# Nanobody substitutions against a Bacillales anti-sigma factor antagonist

The nanobody covered a mostly helical surface of its target, an anti-sigma factor antagonist from Bacillales. Leucine and valine side chains formed a hydrophobic patch there, bordered by glutamates and by an aspartate-serine pair where a loop entered a helix.

Target sequence: MNYSIVEKGNDSLEVWIEGDIDIDSTEEFDEHLVPLMEKHRSVTLSLQDVPFVDSSGIGVLLNTVRNLNDKGIAISIRNVQKEVMEVFELLEIPEILGRNVLG

Starting nanobody: QVQLVESGGGLVQAGGSLRLSCAASGFTVSDYAMAWYRQAPGKQRELVAAITPSGRLIYADFVKGRFTISRGNAKNTVYLQMNSLSVEDTAVYYCATVQISPSGRIVKYWGQGTQVTVSS

Predicted complex (target, then binder):
């Protein structure tokens, strides 16, 4: 998993993920991405270049959203590929996260 | 052992109706997402309709209110009522379920498919 970062005005951060989100992503999120996100008031996470997310990857996303929401940080997940979004809908992920997070 | 057995396909005139059935064994249909997919010759398999454990309904845009997915929990069966059929609906229709394996992998299980042929 690779990522790129765009700092925006008003304490906004964009994070663009590339590659699969799975068990191997946990360390990158917990040790690097989440600490960076916590320094901002809003975060947009783009999955445009993520072709696959397994159940461990869903867990990583759920934990990330929960951690940021607990700190009052707004997060949205955008640009989810059609095939990934179909799985998310079938597993009711948008309902768990809130439609404002993953719409 | 997860098994899905489709039935109810066949030949129908344009404007007609068919009801597809998917008998499930090895799991309870209300515990997992259940879906119908279709594949026409030379095309990719595409989602038609789904019902989630909470009962939320999902339909592809091309359905346009013509199809209804439902489940009969007492018979452990999922249905697709198809009305106002057109030749573009001709395809093999597959029942599917999406589950998470003990190893944490997202797995789709497929039935054998049932042919729907709509004649003009």
């Amino acid at each position: 998993m690779n990522y790129s970062i765009v700092e925006k005005g008003n304490d906004s951060l964009e994070v663009w993920i590339e590659g699969d989100i799975d068990i191997d992503s946990t360390e990158e999120f917990d040790e690097h991405l989440v600490p960076l996100m916590e320094k901002h008031r809003s975060v947009t996470l783009s999955l445009q270049d993520v072709p696959f997310v397994d159940s461990s990857g869903i867990g990583v996303l759920l934990n990330t959203v929960r951690n940021l929401n607990d700190k009052g940080i707004a997060i949205s997940i955008r640009n989810v590929q059609k095939e990934v979004m179909e799985v998310f809908e079938l597993l009711e992920i948008p309902e768990i996260l809130g439609r404002n997070v993953l719409g | 052992q997860v098994q899905l057995v489709e039935s109810g396909g066949g030949l129908v005139q344009a404007g007609g109706s068919l009801r597809l059935s998917c008998a499930a064994s090895g799991f309870t249909v209300s515990d997992y997402a259940m879906a119908w997919y279709r594949q026409a010759p030379g095309k990719q398999r595409e989602l038609v309709a789904a019902i989630t454990p909470s009962g939320r309904l999902i339909y592809a845009d091309f359905v346009k209110g013509r199809f209804t997915i439902s489940r009969g929990n007492a018979k452990n069966t999922v249905y697709l009522q198809m009305n106002s059929l057109s030749v573009e609906d001709t395809a093999v229709y597959y029942c599917a379920t999406v589950q998470i394996s003990p190893s944490g992998r997202i797995v789709k299980y497929w039935g054998q498919g049932t042919q729907v042929t709509v004649s003009s």

Every verdict on binding came from a predicted score for a modelled structure, with nothing measured. Numbering runs sequentially along each chain and follows no antibody scheme.

At the start, the binder's CDR2 faced target E89, E92 and E95, its CDR1 touched target L90, and its CDR3 stretched from target V87, L90 and L91 to D54 and S55. A script chose the substitutions. Each candidate was made from and compared with the baseline, the best design so far, and its substitutions were carried forward only if it scored above that design.

## Candidate 1: R56K+G104E

In CDR2, R56 formed salt bridges with target E89 and E95, close to the like charge of target R99. In CDR3, G104 hydrogen-bonded through its backbone to target S55. The candidate scored about level with the baseline.

Lysine reproduced both the salt bridges and the proximity to R99, as a conserved charge might. E104 still bonded to S55, although the link between the two backbones was lost.

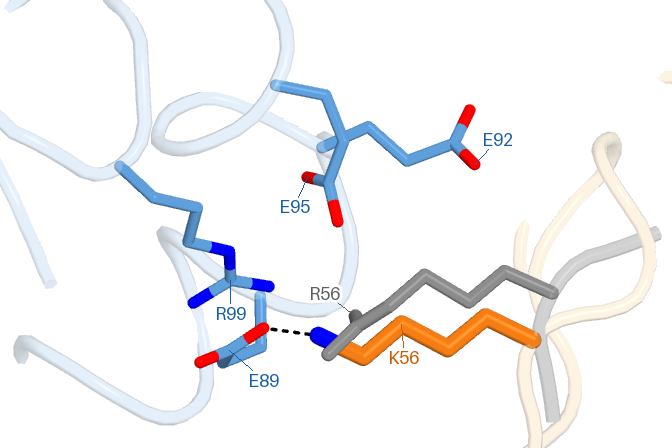
R56K, with the old side chain gray, the new one orange, and target E89, E92, E95 and R99 blue. The close-ups each come from a single predicted structure, whose polar contacts are dashed; the discussion ignores those that don't recur across predictions.

## Candidate 2: S54Y+I58Y+I106L

Binder S54 hydrogen-bonded to target E92, binder I58 lay against target E89, and I106 in CDR3 rested on target D54, V87 and L91. This combination scored below the baseline.

The variant could not be placed reliably on the target. The tyrosines may have crowded CDR2, or leucine may have fitted poorly at 106.

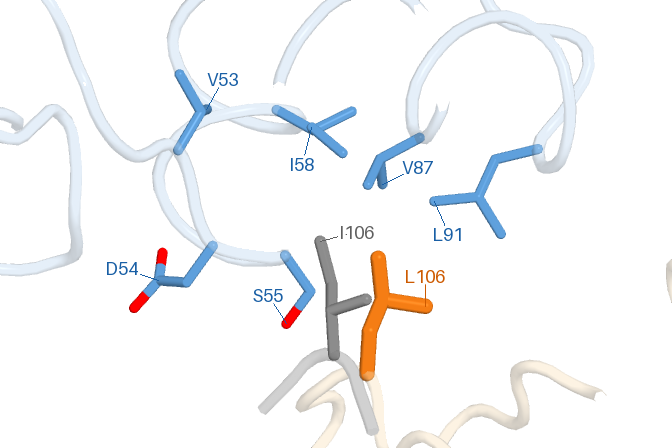
I106L superimposed on the earlier pose, near target D54, V87 and L91.

## Candidate 3: P53K+V98L

P53 in CDR2 only grazed target L90 and E92, while V98 in CDR3 sat against L90. The pair scored above the baseline and was carried forward.

L98 spread across target V87, L90 and L91, whereas K53 merely brushed E92. Binder T52 gained contact with L90, but binder R56 lost its bridge to E89 and I106 its contact with L91. Broader hydrophobic coverage was a plausible cause, though neither substitution was made alone.

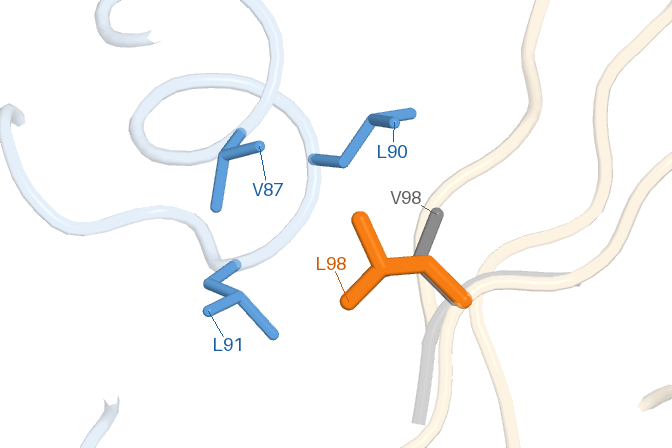
V98L beside target V87, L90 and L91.

## Candidate 4: R56Q+R105L+I106H

Binder R56 now paired with target E95. In CDR3, R105 lightly touched target S55, and I106 met target D54, S55 and V87. The result scored far below the baseline.

No dependable arrangement emerged. Removing a salt bridge while putting a more polar ring beside the hydrophobic patch could have been costly, as could losing R105.

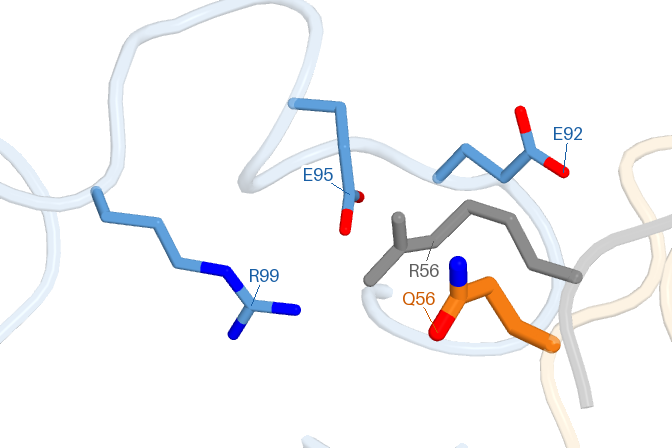
R56Q near target E92, E95 and R99.

## Candidate 5: L98V+S101T

Binder L98 covered target V87, L90 and L91, while S101, also in CDR3, had no consistent partner. The score stayed about the same.

Valine reached L90 and L91 but not V87, binder I106 regained L91, and T101 found no lasting contact. Leucine thus seemed dispensable in this setting, a reason not to credit it alone for candidate 3.

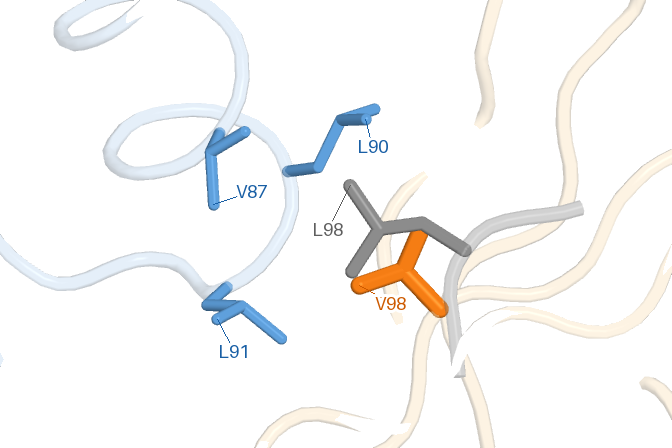
L98V beside target V87, L90 and L91.

## Candidate 6: A33M

The methyl group of A33, in CDR1, sat against target L90. With methionine there, the design scored below the baseline.

Its position on the target was uncertain. Since alanine already reached L90, there was probably little room for a longer side chain.

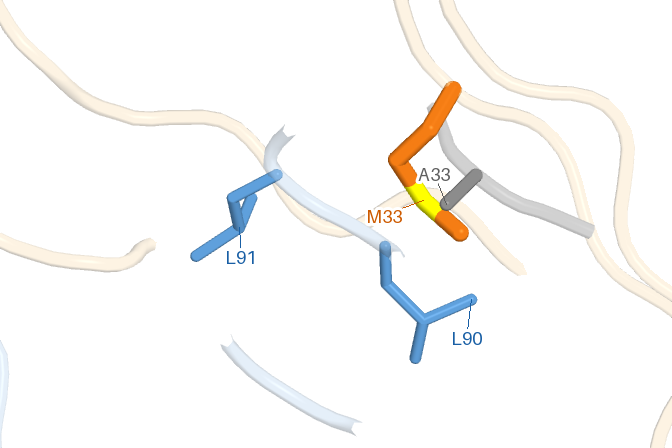
A33M next to target L90 and L91.

## Candidate 7: R56D+L98D+G104T

Binder R56 bridged to target E95, L98 covered the target's hydrophobic patch, and the G104 backbone bonded to target S55. Together these substitutions scored far below the baseline.

The model gave no trustworthy contacts. An aspartate at 56 would probably repel the target's glutamates, and one at 98 would press a charge against nonpolar side chains. The threonine's share was unknown.

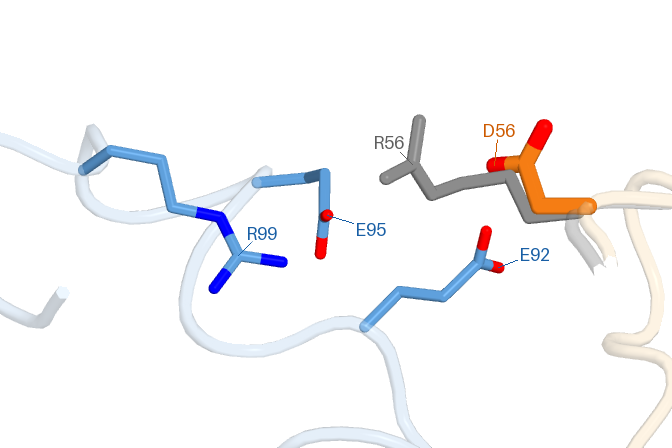
R56D overlaid on the earlier pose, with target E92, E95 and R99.

## Candidate 8: I106F

Binder I106 lay between target D54, S55 and V87. Phenylalanine scored above the baseline and was kept.

The ring retained those contacts and added target V53, I58 and L91. Elsewhere, target E86 gained a hydrogen bond from framework Y37 and a salt bridge from binder K108, and the binder's S54 backbone bonded to target E92. The larger, flat side chain probably filled the space between the target's helices better, which may have helped its neighbours settle.

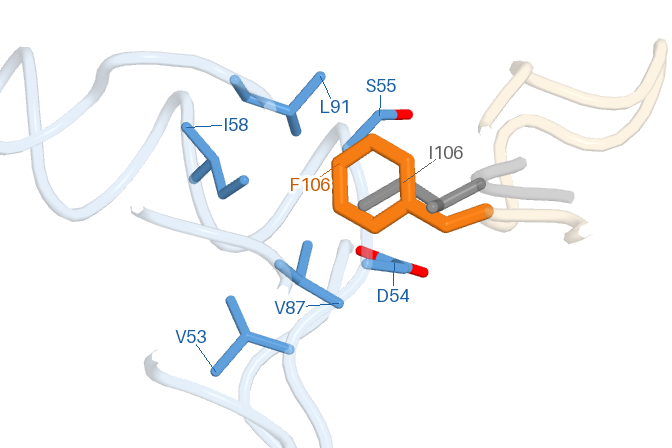
I106F among target V53, D54, S55, I58, V87 and L91.

## Candidate 9: T52K+L98V+F106I

T52 in CDR2 touched target L90 and hydrogen-bonded to target E92. Binder L98 contacted target L90 and L91, and F106 lay between the target's helices. The candidate scored far below the baseline.

K52 formed salt bridges with target E89 and E95, but lacked the E92 hydrogen bond and approached target R99. V98 and I106 kept most of the earlier contacts, while binder K108 lost its bridge to target E86. The new salt bridges apparently did not make up for the combined changes in fit.

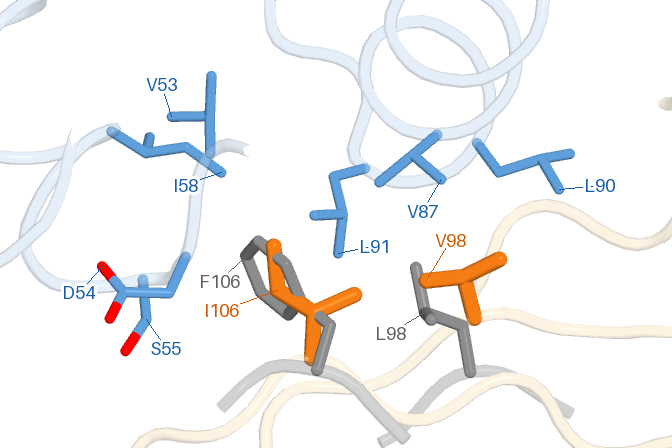
F106I and L98V with target I58, V87, L90 and L91.

## Candidate 10: R56I+I58L+K108R

Binder R56 paired with target E95 but lay near target R99. Binder I58 touched target E89, and K108 in CDR3 bridged to target E86. This set scored above the baseline and replaced it.

I56 lay against target E92 and E95, while L58 and R108 preserved their predecessors' contacts. Isoleucine may have relieved repulsion from R99 while covering the glutamates' nonpolar stems. The gain belonged to the whole set, but the salt bridge at 56 was evidently dispensable.

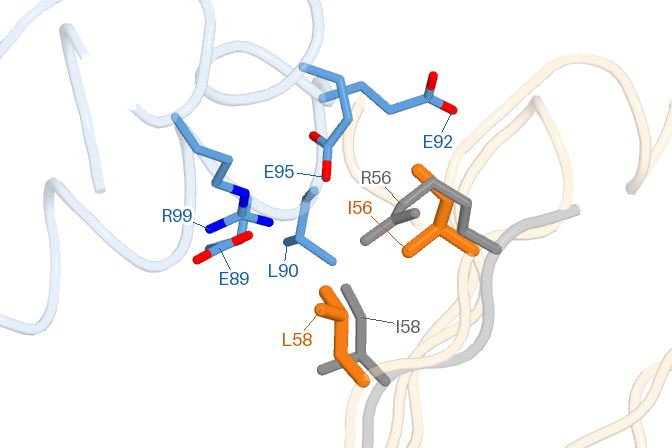
R56I and I58L near target E89, E92, E95 and R99.

## Candidate 11: R105A

In this baseline, binder R105 leaned on F52 in a target loop. Trimming it to alanine put the score far below the baseline.

The prediction settled on no clear placement. Arginine's long chain and flat, charged tip can lie along an aromatic ring, and alanine was probably too short to replace that contact.

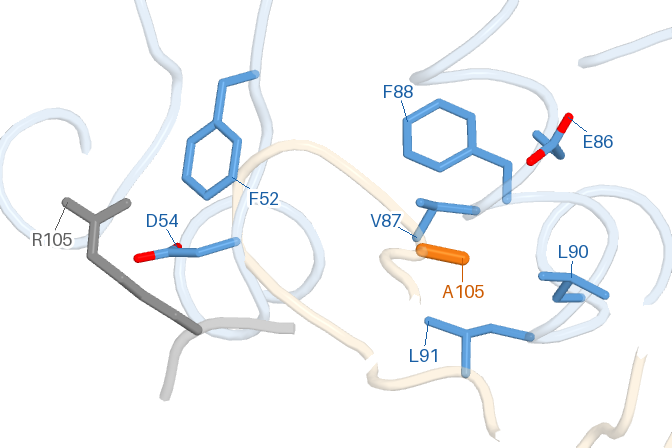
R105A laid onto the earlier pose, with target residues including F52, D54 and V87.

## Candidate 12: A33W+G104S+F106L

Binder A33 touched target L90, G104 bonded backbone to backbone with target S55, and F106 reached target I58, V87 and L91, among others. The variant scored far below the baseline.

Its contacts could not be read with confidence. Tryptophan may have been too bulky, serine may have disturbed a turn suited to glycine, and leucine lacked the ring's breadth.

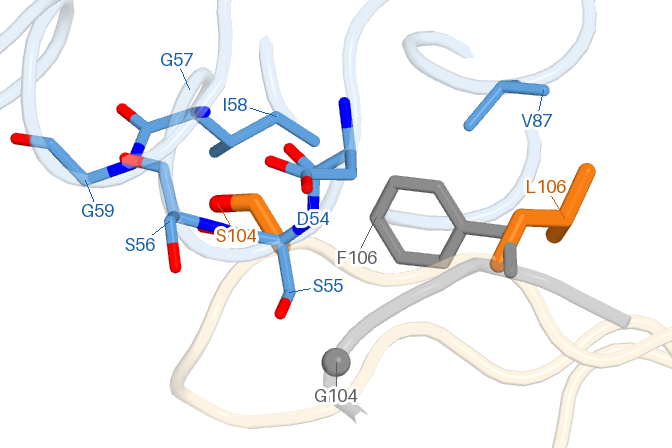
F106L and G104S on the earlier pose, near target D54, S55, I58 and V87.

## Candidate 13: F106L

Binder F106 contacted target V53, D54, S55, I58, V87 and L91. Leucine alone scored far below the baseline.

No reliable complex was predicted. This substitution was enough for a large loss without the others in candidate 12, suggesting that the site favored the ring's size and shape beyond simple hydrophobicity.

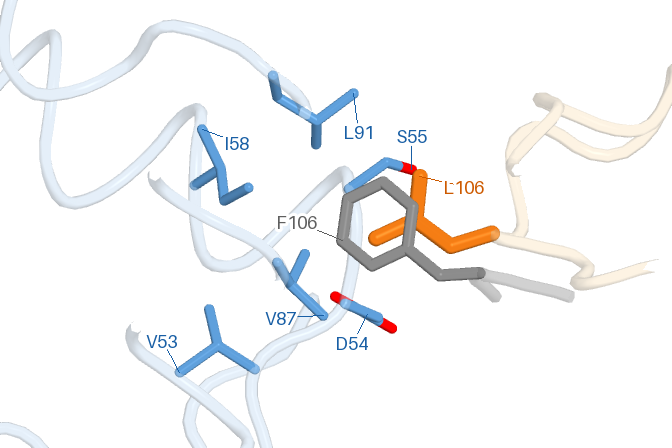
F106L superimposed on the earlier pose, among target V53, I58, V87 and L91.

## Candidate 14: L98V

Binder L98 rested on target L90 and L91. With valine, the score fell far below the baseline.

V98 only skimmed L90 and no longer reached L91, so lost packing was the likely cause. The same substitution had been tolerated alongside S101T in candidate 5, where valine reached both leucines. The intervening changes, perhaps F106, may have seated the loop so that the extra length mattered.

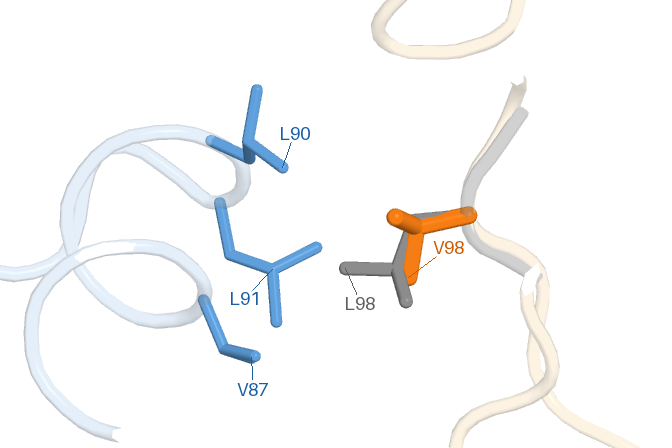
L98V facing target V87, L90 and L91.

## Candidate 15: R108Y

Binder R108 formed a salt bridge with target E86. Tyrosine scored roughly even with the baseline, so arginine stayed.

Y108 gave up the bridge and lay against target V87 and L90. Hydrophobic contact apparently compensated for the lost charge pair at this edge of the patch.

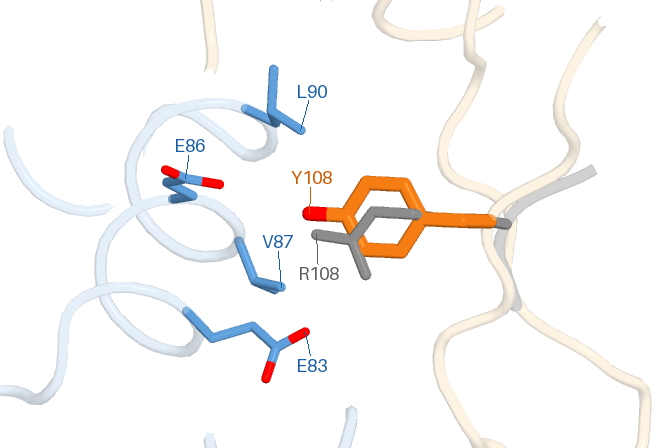
R108Y near target E83, E86, V87 and L90.

## Candidate 16: I100L

I100 in CDR3 sat against target S55. Its isomer leucine scored above the baseline and was carried forward.

L100 touched the same serine, so the contacts did not explain the gain.

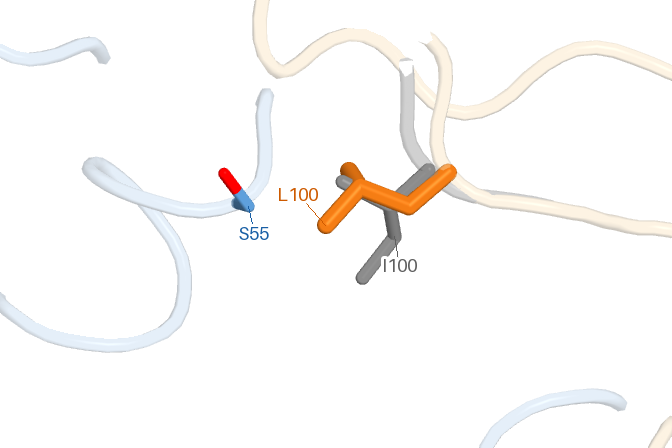
I100L beside target S55.

## Candidate 17: F106E

The binder's F106 ring lay among target D54, S55, I58, V87 and L91. Glutamate there scored far below the baseline.

The variant had no well-defined position. A carboxylate would probably be costly to bury among hydrophobic side chains, particularly beside the negative charge of D54.

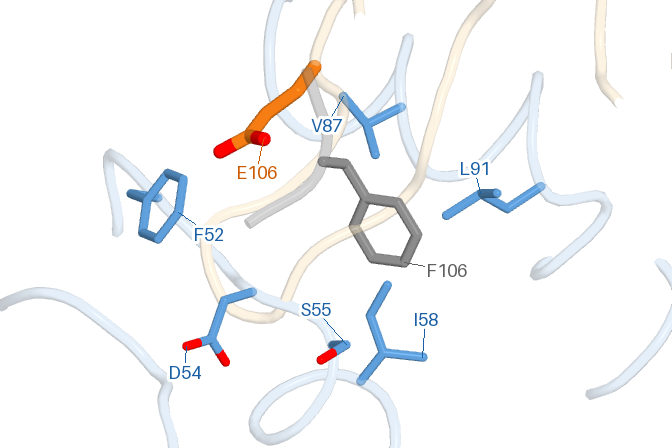
F106E overlaid on the earlier pose, among target D54, I58, V87 and L91.

## Candidate 18: R105A

With L100 now in the binder, R105 still lay against target F52. Alanine scored far below this baseline too.

Placement was again uncertain. The repeat supported a role for the F52 contact, although arginine might also have helped shape CDR3.

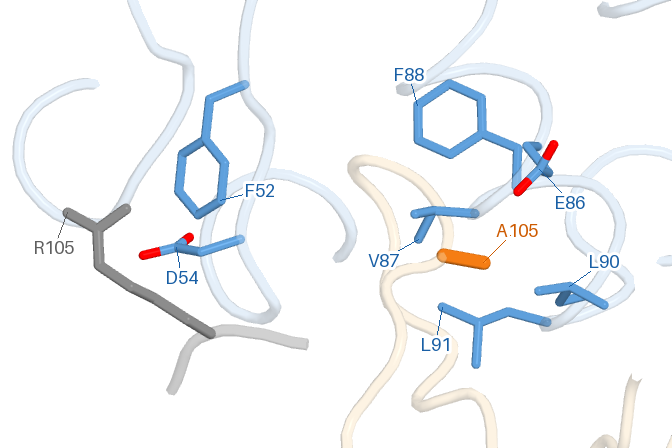
R105A on the earlier pose, with target F52, D54, V87 and their neighbours.

## Candidate 19: T52P+I56T

Binder T52 touched target L90 and hydrogen-bonded to target E92, while I56 covered target E92 and E95. The pair scored far below the baseline.

P52 still touched E92 but lost the hydrogen bond and L90, and T56 made only glancing contact with E92. Proline cannot donate a hydrogen bond and threonine offers less nonpolar surface than isoleucine, so both may have loosened CDR2.

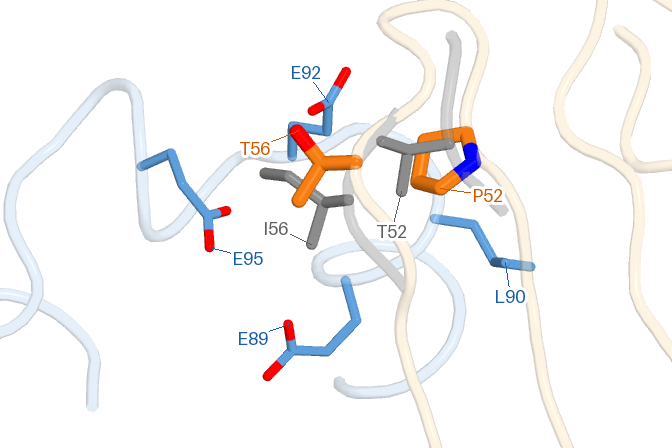
T52P and I56T near target E89, L90, E92 and E95.

## The final design: P53K+R56I+I58L+V98L+I100L+I106F+K108R

Candidate 16 was the best design overall. It scored far above the starting nanobody, and its interface was predicted with confidence.

Final sequence: QVQLVESGGGLVQAGGSLRLSCAASGFTVSDYAMAWYRQAPGKQRELVAAITKSGILLYADFVKGRFTISRGNAKNTVYLQMNSLSVEDTAVYYCATLQLSPSGRFVRYWGQGTQVTVSS

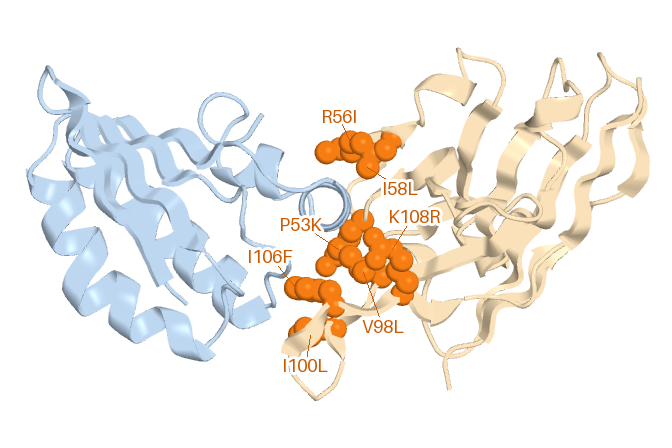
The whole final complex, with the target pale blue, the binder pale orange, and side chains that differ from the start as orange spheres.

## What this target wanted from a binder

The predictions favored close hydrophobic coverage of target I58, V87, L90 and L91. On the binder, that meant phenylalanine at 106, leucine at 98 in the later designs, and a small alanine at 33. They also favored R105 against target F52 and leucine over isoleucine at 100, beside target S55, which the G104 backbone hydrogen-bonded.

Along the acidic border, the best model used binder T52 and S54 to hydrogen-bond to target E92, and aliphatic residues at 56 and 58 to lie against the glutamates. Binder Y37 and R108 engaged target E86, although tyrosine at 108 did about as well through packing. Extra salt bridges were no guarantee of better predicted binding.

The clearest things to avoid, from single substitutions, were leucine or glutamate at 106, alanine at 105, methionine at 33 and, in the later interface, valine at 98. Lysine or proline at 52 and aspartate at 56 or 98 also looked unfavorable in the predictions, but were seen only in combination with other changes.